The target is the surface antigen-like protein of Emiliania huxleyi, or possibly one domain of it.

Target sequence: TTLLSVDFPSSLVSVGDCAFHCCTALTSVALPVGVVSIGEEAFCSCSSLASVTLPASVTSIGRGAFRSCRSLTSVALPAGVVSIGEEAFSSCSLTSIHLPAGVTSIGYRTFAGCR

Starting minibinder sequence: SLSSYFEIGDAQIMKVIGEEDRDAPFIWIRNVPKVIVKEVKEFLEKKGIKVYVSPKEEDHVNLNLIAFGYDSEEEVEKLKEEIRKFIEEKIEEQ

The two are predicted to dock like this:
């Protein structure tokens, strides 16, 4: 809960399930090129997270990956995203979204509670 | 039992960029039986509603709808009731 920033190894392929769950001091994340998937609840309850950079390699955003990221007002979904999990952006502050043409799966309540 | 578990949720209005660049209600539906999903999807698509199917279990799915053209609370509630009646009818036919 005290983590302020993260330096990711350049070889990272996936962000693990719950990896940064409740990292309430984390304000920004830039995932390295090569990351394919964001794990289930990976950034759940990162209440100060305002900026997320997803590399073009990302195809999958897991269930609840950014649930309750209340400071997140926008996110750029890379063109290669195919699936967005259940509640992935639930209770964020998104008011608009661009859905890439390749998205075939949007989970239950993905944008519920966004203000 | 098929009929008692599906649920139509509250609409979440979002501006959809690149798809007419306008607001649309996002409506979720939980626990739709797979045996009727094709018919439910066709029903909604004829109304101009964009439908995303999410696997849930072997015999049920969840749906996410982007209901372009349903701009008022009254229109959304009317749509939800139409959807509920359609799903109930199709479940009864099984």
């Amino acid at each position: 809960t005290t983590l302020l920033s993260v330096d990711f190894p350049s070889s990272l392929v996936s962000v693990g399930d719950c990896a940064f769950h409740c990292c309430t001091a984390l304000t920004s994340v830039a995932l390295p090129v090569g990351v394919v998937s964001i794990g289930e609840e990976a950034f759940c309850s990162c209440s100060s997270l305002a900026s997320v950079t997803l590399p073009a390699s990302v195809t999958s955003i897991g269930r609840g990956a950014f649930r309750s990221c209340r400071s997140l007002t926008s996110v750029a979904l890379p063109a290669g995203v195919v699936s967005i999990g259940e509640e992935a952006f639930s209770s964020c502050s998104l008011t608009s979204i661009h859905l890439p043409a390749g998205v075939t799966s949007i989970g239950y309540r993905t944008f519920a509670g966004c203000r | 039992s098929l009929s008692s578990y599906f649920e139509i949720g509250d609409a979440q209005i979002m501006k959809v960029i690149g798809e007419e660049d306008r607001d649309a209600p996002f409506i979720w539906i939980r626990n739709v039986p797979k045996v009727i999903v094709k018919e439910v999807k066709e029903f909604l698509e004829k109304k101009g509603i964009k439908v995303y199917v999410s696997p849930k279990e072997e015999d049920h799915v969840n749906l996410n709808l982007i209901a372009f053209g349903y701009d008022s609370e009254e229109e959304v509630e009317k749509l939800k009731e139409e959807i509920r009646k359609f799903i109930e009818e199709k479940i009864e036919e099984q």

All structures and changes in binding described here are computed predictions, not experimental observations.

## Ile66 to Asp

The starting design is our baseline, and it has no reliable placement on the target, so its contacts are unknown. What's the effect on binding of swapping the binder's strand residue Ile66 to Asp?

Prediction: Negative. The variant has no reliable placement either. Aspartate generally suits strands less well than isoleucine, which may contribute.

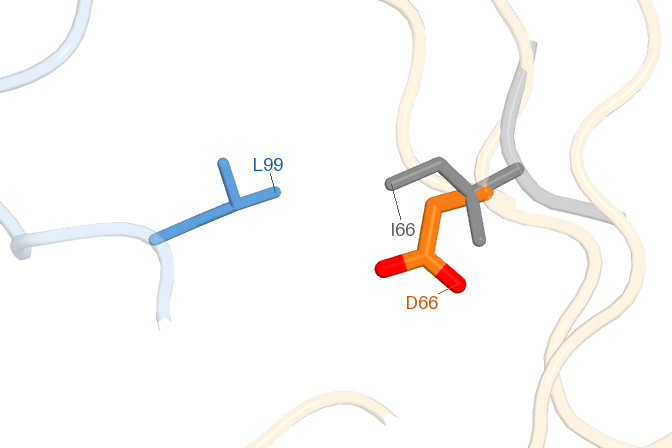
Ile66 to Asp, with the old side chain in gray, the new one in orange and the target's Leu99 in blue. The close-ups each come from a single predicted structure, whose polar contacts are dashed; the text goes by what most predictions agree on, which may be fewer bonds.

## Gln12 to Leu

What's the verdict on Gln12 to Leu, which makes a polar position in a binder loop hydrophobic?

Prediction: Unfavourable, with weaker binding expected. The docking remains uncertain, so no contact explains the loss.

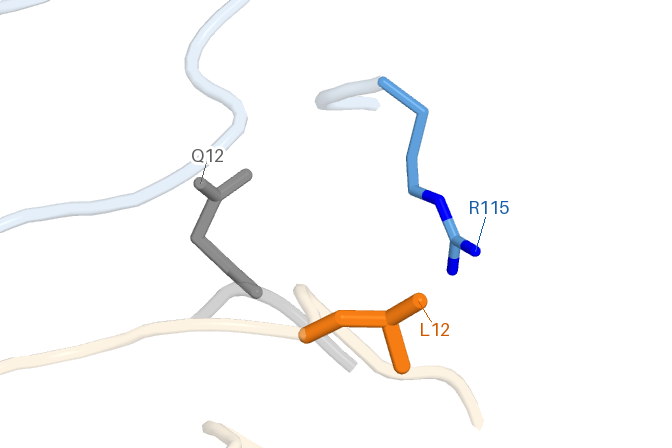
Gln12 to Leu with the target's Arg115, the old binder overlaid on the new pose.

## Met14 to Phe

In the same binder loop, is Met14 to Phe favourable or unfavourable for binding?

Prediction: Unfavourable. A rigid ring may fit less easily than flexible methionine, though without a trustworthy complex that is a guess.

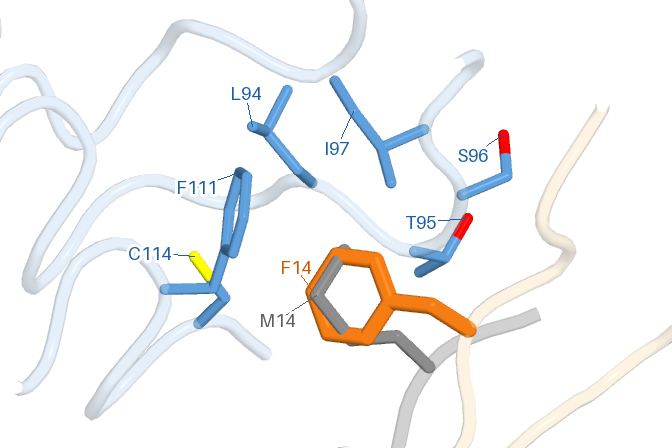
Met14 to Phe with the target's Leu94 through Ile97, Phe111 and Cys114.

## Tyr52 to Phe

What happens to binding in the Tyr52 to Phe variant, which removes a hydroxyl from a binder strand?

Prediction: It likely stays put, and the baseline keeps tyrosine. The hydroxyl seems to matter little while the binder's position is unsettled.

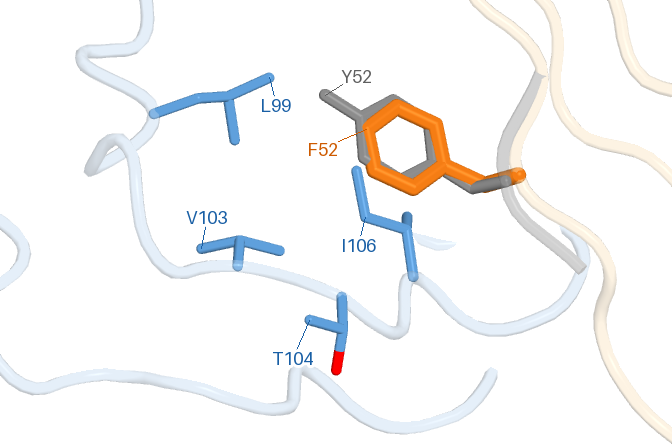
Tyr52 to Phe with the target's Leu99, Val103, Thr104 and Ile106.

## Trp28 to Gln

Trp28 to Gln replaces a large aromatic side chain on a binder strand with a smaller, polar one. What's the effect on binding?

Prediction: Negative. Losing the ring may remove useful packing surface, but there are no dependable contacts to confirm it.

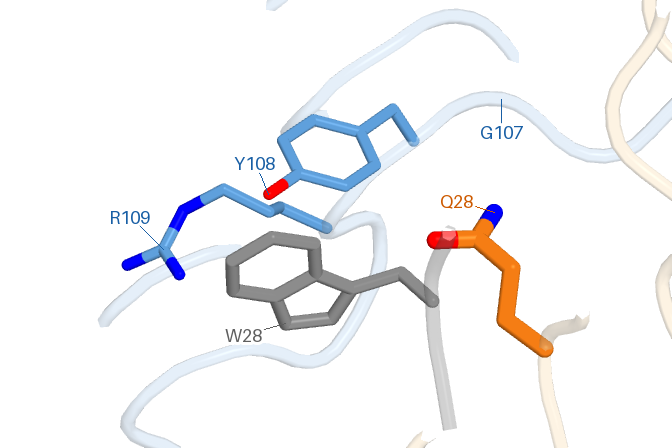
Trp28 to Gln with the target's Gly107, Tyr108 and Arg109.

## Gln12 to Leu and Trp28 to Val

What's the verdict on pairing Gln12 to Leu in the binder's loop with Trp28 to Val on its strand?

Prediction: Unfavourable. Modelled binding weakens, and the placement stays unclear. The leucine swap also loses alone, so we cannot single out valine for blame.

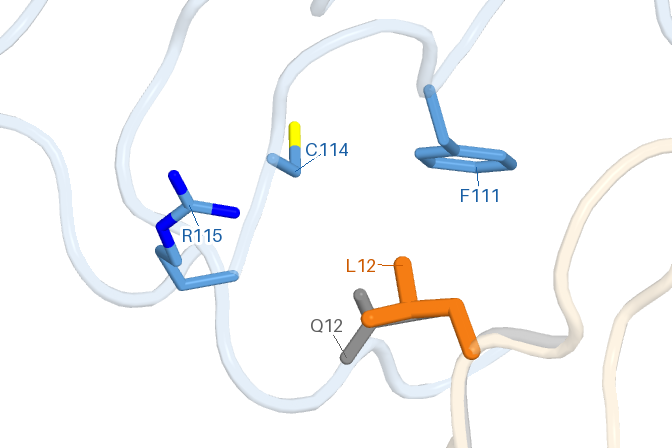
Gln12 to Leu with the target's Phe111, Cys114 and Arg115, the old binder overlaid on the new pose.

## Lys56 to Leu

Lys56 to Leu removes a positive charge from a binder strand. Does that help or hurt binding?

Prediction: Neither; it looks neutral. No convincing interface emerges, and the starting design remains the baseline.

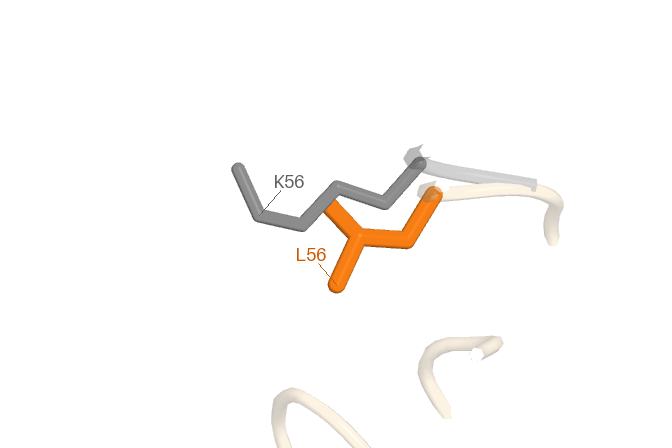
Lys56 to Leu, with no target residue near enough to draw.

## Asn62 to Asp

What happens to binding with Asn62 to Asp, which adds a negative charge to a binder strand with little change in shape?

Prediction: It probably holds steady. The charge does not settle the docking, and the swap is left behind.

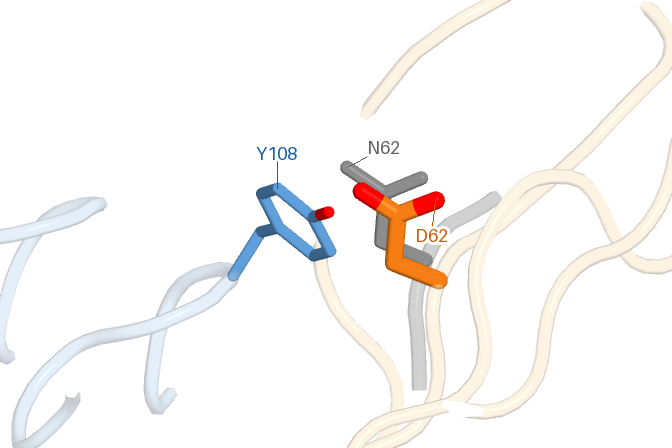
Asn62 to Asp with the target's Tyr108.

## Arg30 to Lys

How is binding affected by Arg30 to Lys, which preserves a positive charge on a binder strand?

Prediction: Neutral. The complex is still uncertain, with little to choose between these basic side chains, so arginine stays.

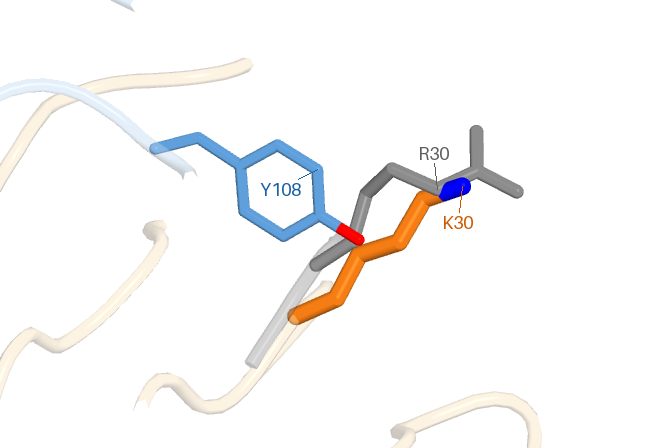
Arg30 to Lys with the target's Tyr108.

## Ile13 to Gly

The binder's Ile13 lies in a loop and has no contacts we can trust. What's the verdict on Ile13 to Gly, which removes its side chain?

Prediction: Favourable. Computed binding improves, and this variant becomes the baseline. The binder now has a definite placement, although Gly13 only grazes the target's Thr95 and Arg115. Less bulk or a more flexible backbone may let the neighbouring residues settle against the target.

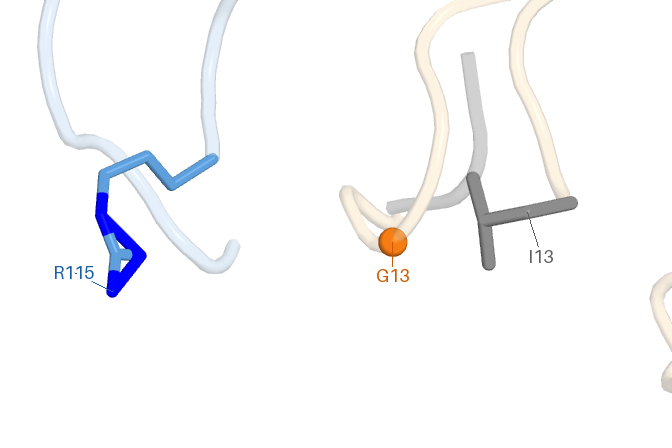
Ile13 to Gly with the target's Arg115.

## Asn64 to Gln

On a binder strand, Asn64 rests against the target's Ile106 and hydrogen-bonds to the backbone of Ile106 and Tyr108. Is Asn64 to Gln favourable or unfavourable for binding?

Prediction: Favourable, and the swap is carried forward. Gln64 lies along the target's Ile106, Gly107 and Tyr108 and bonds to the backbone of Arg109 instead. The binder's Ser54 loses its hydrogen bond to the target's Ile106 backbone. Broader packing by the longer side chain plausibly outweighs the bonds given up.

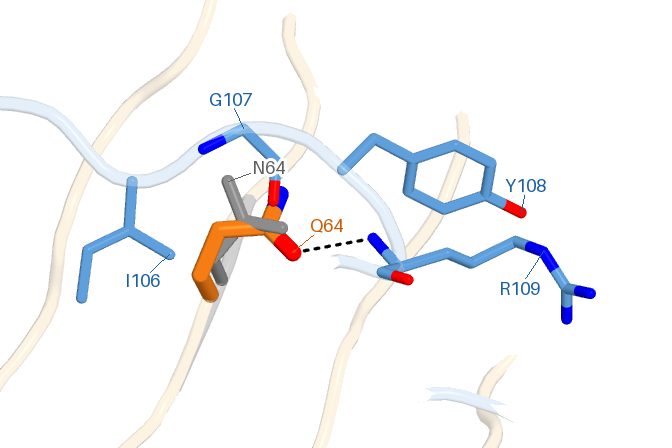
Asn64 to Gln with the target's Ile106 through Arg109.

## Lys56 to Leu on the current baseline

With Gly13 and Gln64 in place, the binder's Lys56 makes no lasting contact with the target. What happens to binding with Lys56 to Leu?

Prediction: It likely goes up, and leucine joins the baseline. Leu56 has no lasting contact either, so the benefit may be indirect, perhaps through a steadier strand. The same swap looks neutral in the starting design, so its value appears to depend on the rest of the binder.

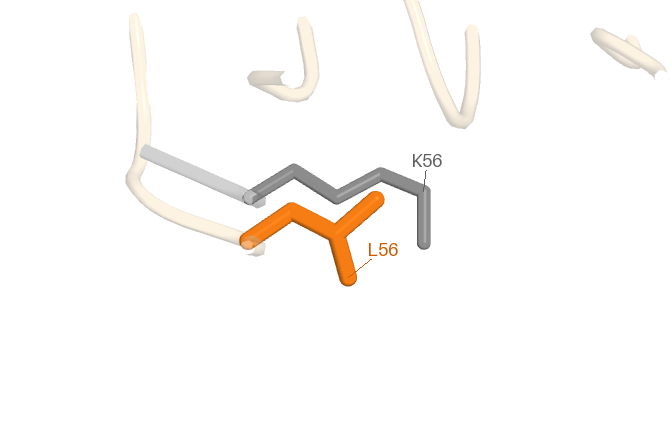
Lys56 to Leu, with no target residue within drawing range.

## Ile17 to Tyr

The binder's strand residue Ile17 sits against the target's Ser96, Ile97 and His98, and forms backbone-to-backbone hydrogen bonds with Ile97 and Leu99. What's the effect of Ile17 to Tyr on binding?

Prediction: Strongly negative, so isoleucine stays. Tyr17 keeps the backbone bonds and the packing with Ile97 and His98, but loses Ser96. The binder's Val16 gains contact with the target's Ile97, and its Gly18 backbone bonds to His98, yet neither compensates. A compact, branched side chain may suit these paired strands better than a long aromatic one.

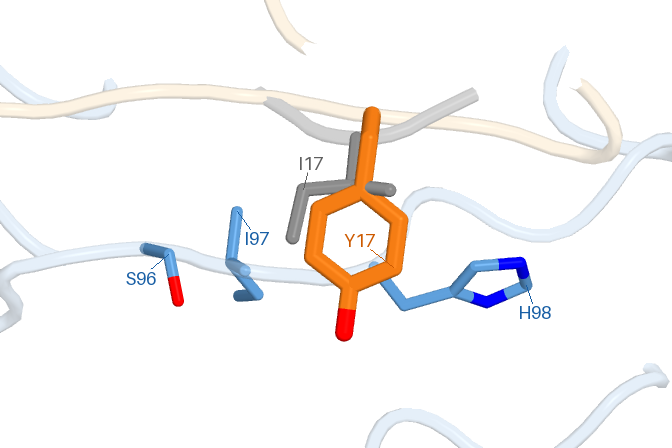
Ile17 to Tyr with the target's Ser96, Ile97 and His98.

## Asp23 to Val

Asp23 lies on a binder strand without consistently touching the target. What's the verdict on Asp23 to Val?

Prediction: Favourable, with tighter binding expected, and the swap is kept. Val23 also has no regular partner, but the binder's Gln64 gains a hydrogen bond to the target's Ile106 backbone. Valine's preference for strands may firm up the sheet that presents the interface.

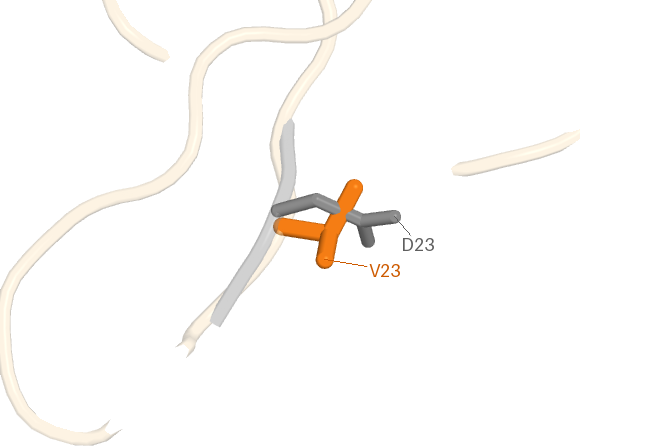
Asp23 to Val, with no target residue close enough to show.

## Glu20 to Pro

Glu20, in a binder loop, has no persistent partner on the target. Is Glu20 to Pro favourable or unfavourable for binding?

Prediction: Unfavourable, and the baseline stands. Pro20 finds no partner either. The binder's Ile17 gains packing with the target's Ile97, while its Tyr52 loses the target's Ser105. Proline's restricted backbone may reshape the loop and shift the strands nearby.

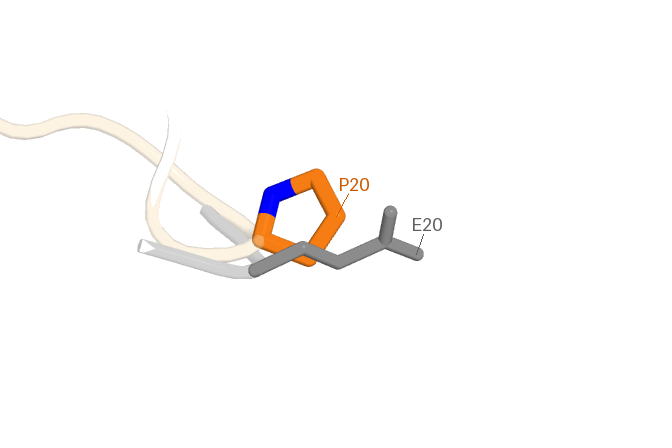
Glu20 to Pro, with no target residue near enough to appear.

## Ile17 to Trp and Phe26 to Tyr

The binder's Ile17 touches the target's Ser96 and His98 and pairs with the backbone of Ile97 and Leu99. On another binder strand, Phe26 meets the target's Ile106, Arg109 and Phe111. What happens to binding with Ile17 to Trp plus Phe26 to Tyr?

Prediction: It likely falls sharply, and neither swap is kept. Trp17 retains the backbone bonds and His98 but loses Ser96. Tyr26 bonds to the backbone of the target's Arg109 and Thr110 but leaves Ile106.

Elsewhere, the binder's Ala11, Trp28 and Tyr52 lose the target's Phe111, Ala112 and Ser105, respectively. Its Ser54 gains contact with Gly107, and its Gln64 bonds to the Arg109 backbone. The added hydrogen bonds apparently cannot repay the disturbed packing. A ring at position 17 is again suspect, but the two swaps cannot be separated here.

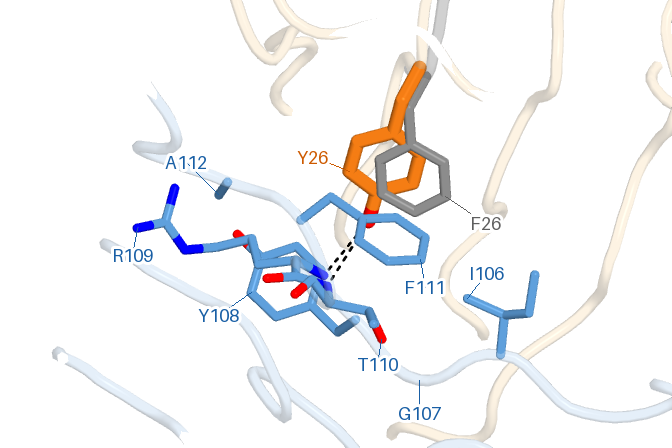
Phe26 to Tyr with the target's Ile106 through Ala112.

## Gly18 to Met and Arg30 to Gly

On separate binder strands, Gly18 just brushes the target's His98 and Leu99, and Arg30 leans on the target's Tyr108. What's the effect on binding of Gly18 to Met together with Arg30 to Gly?

Prediction: Positive, and both swaps are kept. Met18 packs against Leu99. Gly30 scarcely reaches Tyr108, which now hydrogen-bonds to the binder's Glu7. The binder's Glu19, Phe26 and Tyr52 lose the target's Ala101, Arg109 and Ser105, respectively. New hydrophobic contact or extra room around Tyr108 could explain the gain, but neither swap is tested alone.

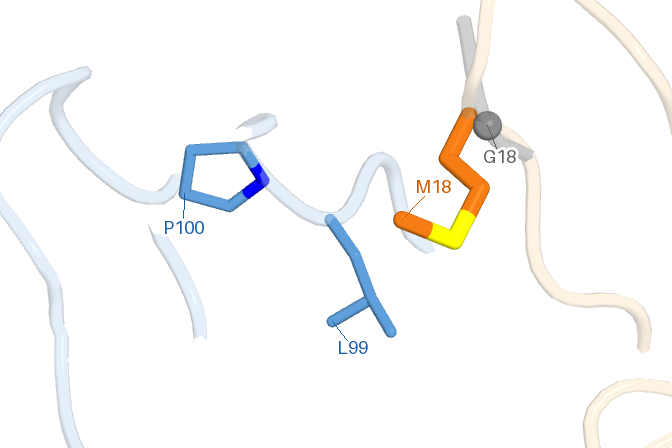
Gly18 to Met with the target's Leu99 and Pro100.

## What does this target want?

That last variant is the best overall, with far better predicted binding than the start. It carries Ile13 to Gly, Gly18 to Met, Asp23 to Val, Arg30 to Gly, Lys56 to Leu and Asn64 to Gln.

Final sequence: SLSSYFEIGDAQGMKVIMEEDRVAPFIWIGNVPKVIVKEVKEFLEKKGIKVYVSPLEEDHVNLQLIAFGYDSEEEVEKLKEEIRKFIEEKIEEQ

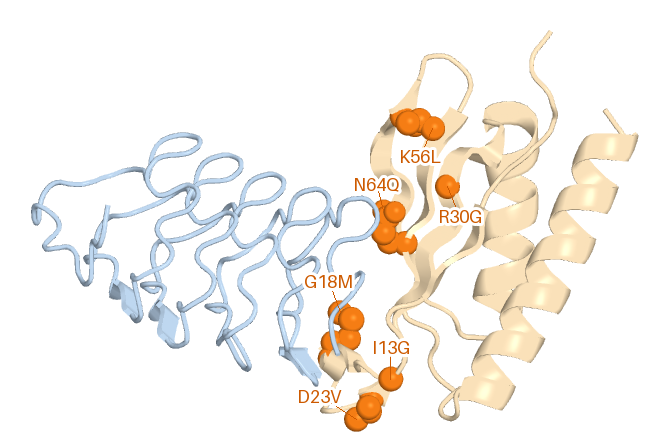
The final complex, with the target pale blue, the binder pale orange and the side chains that differ from the start as orange spheres.

The predictions favour a binder strand paired with the target's backbone. In the confidently modelled final complex, the binder's Lys15 bonds to Thr95 and Ile97, and its Ile17 to Ile97 and Leu99. Hydrophobic binder side chains surround this pairing: Met14 covers the target's Leu94 through Ile97, Phe111 and Cys114, while Ala11 meets Phe111, Met18 meets Leu99, and Val16 meets both.

Along the target's loop from Val103 to Ala112, the favoured design packs the aromatic rings of Phe26, Trp28 and Tyr52. Its Gln64 supplies a long amide that both packs and bonds to the target's backbone, while its Glu7 and Asn62 engage the target's Tyr108.

The predictions also favour glycine at binder position 13, glycine at 30 alongside methionine at 18, and hydrophobic strand residues at 23 and 56, though the last two make no steady contact with the target. They argue against leucine at 12, phenylalanine at 14, glutamine at 28 and aspartate at 66, all tested only while the docking is uncertain. In the docked binder, they disfavour proline at 20 and, most strongly, a bulky aromatic in place of Ile17.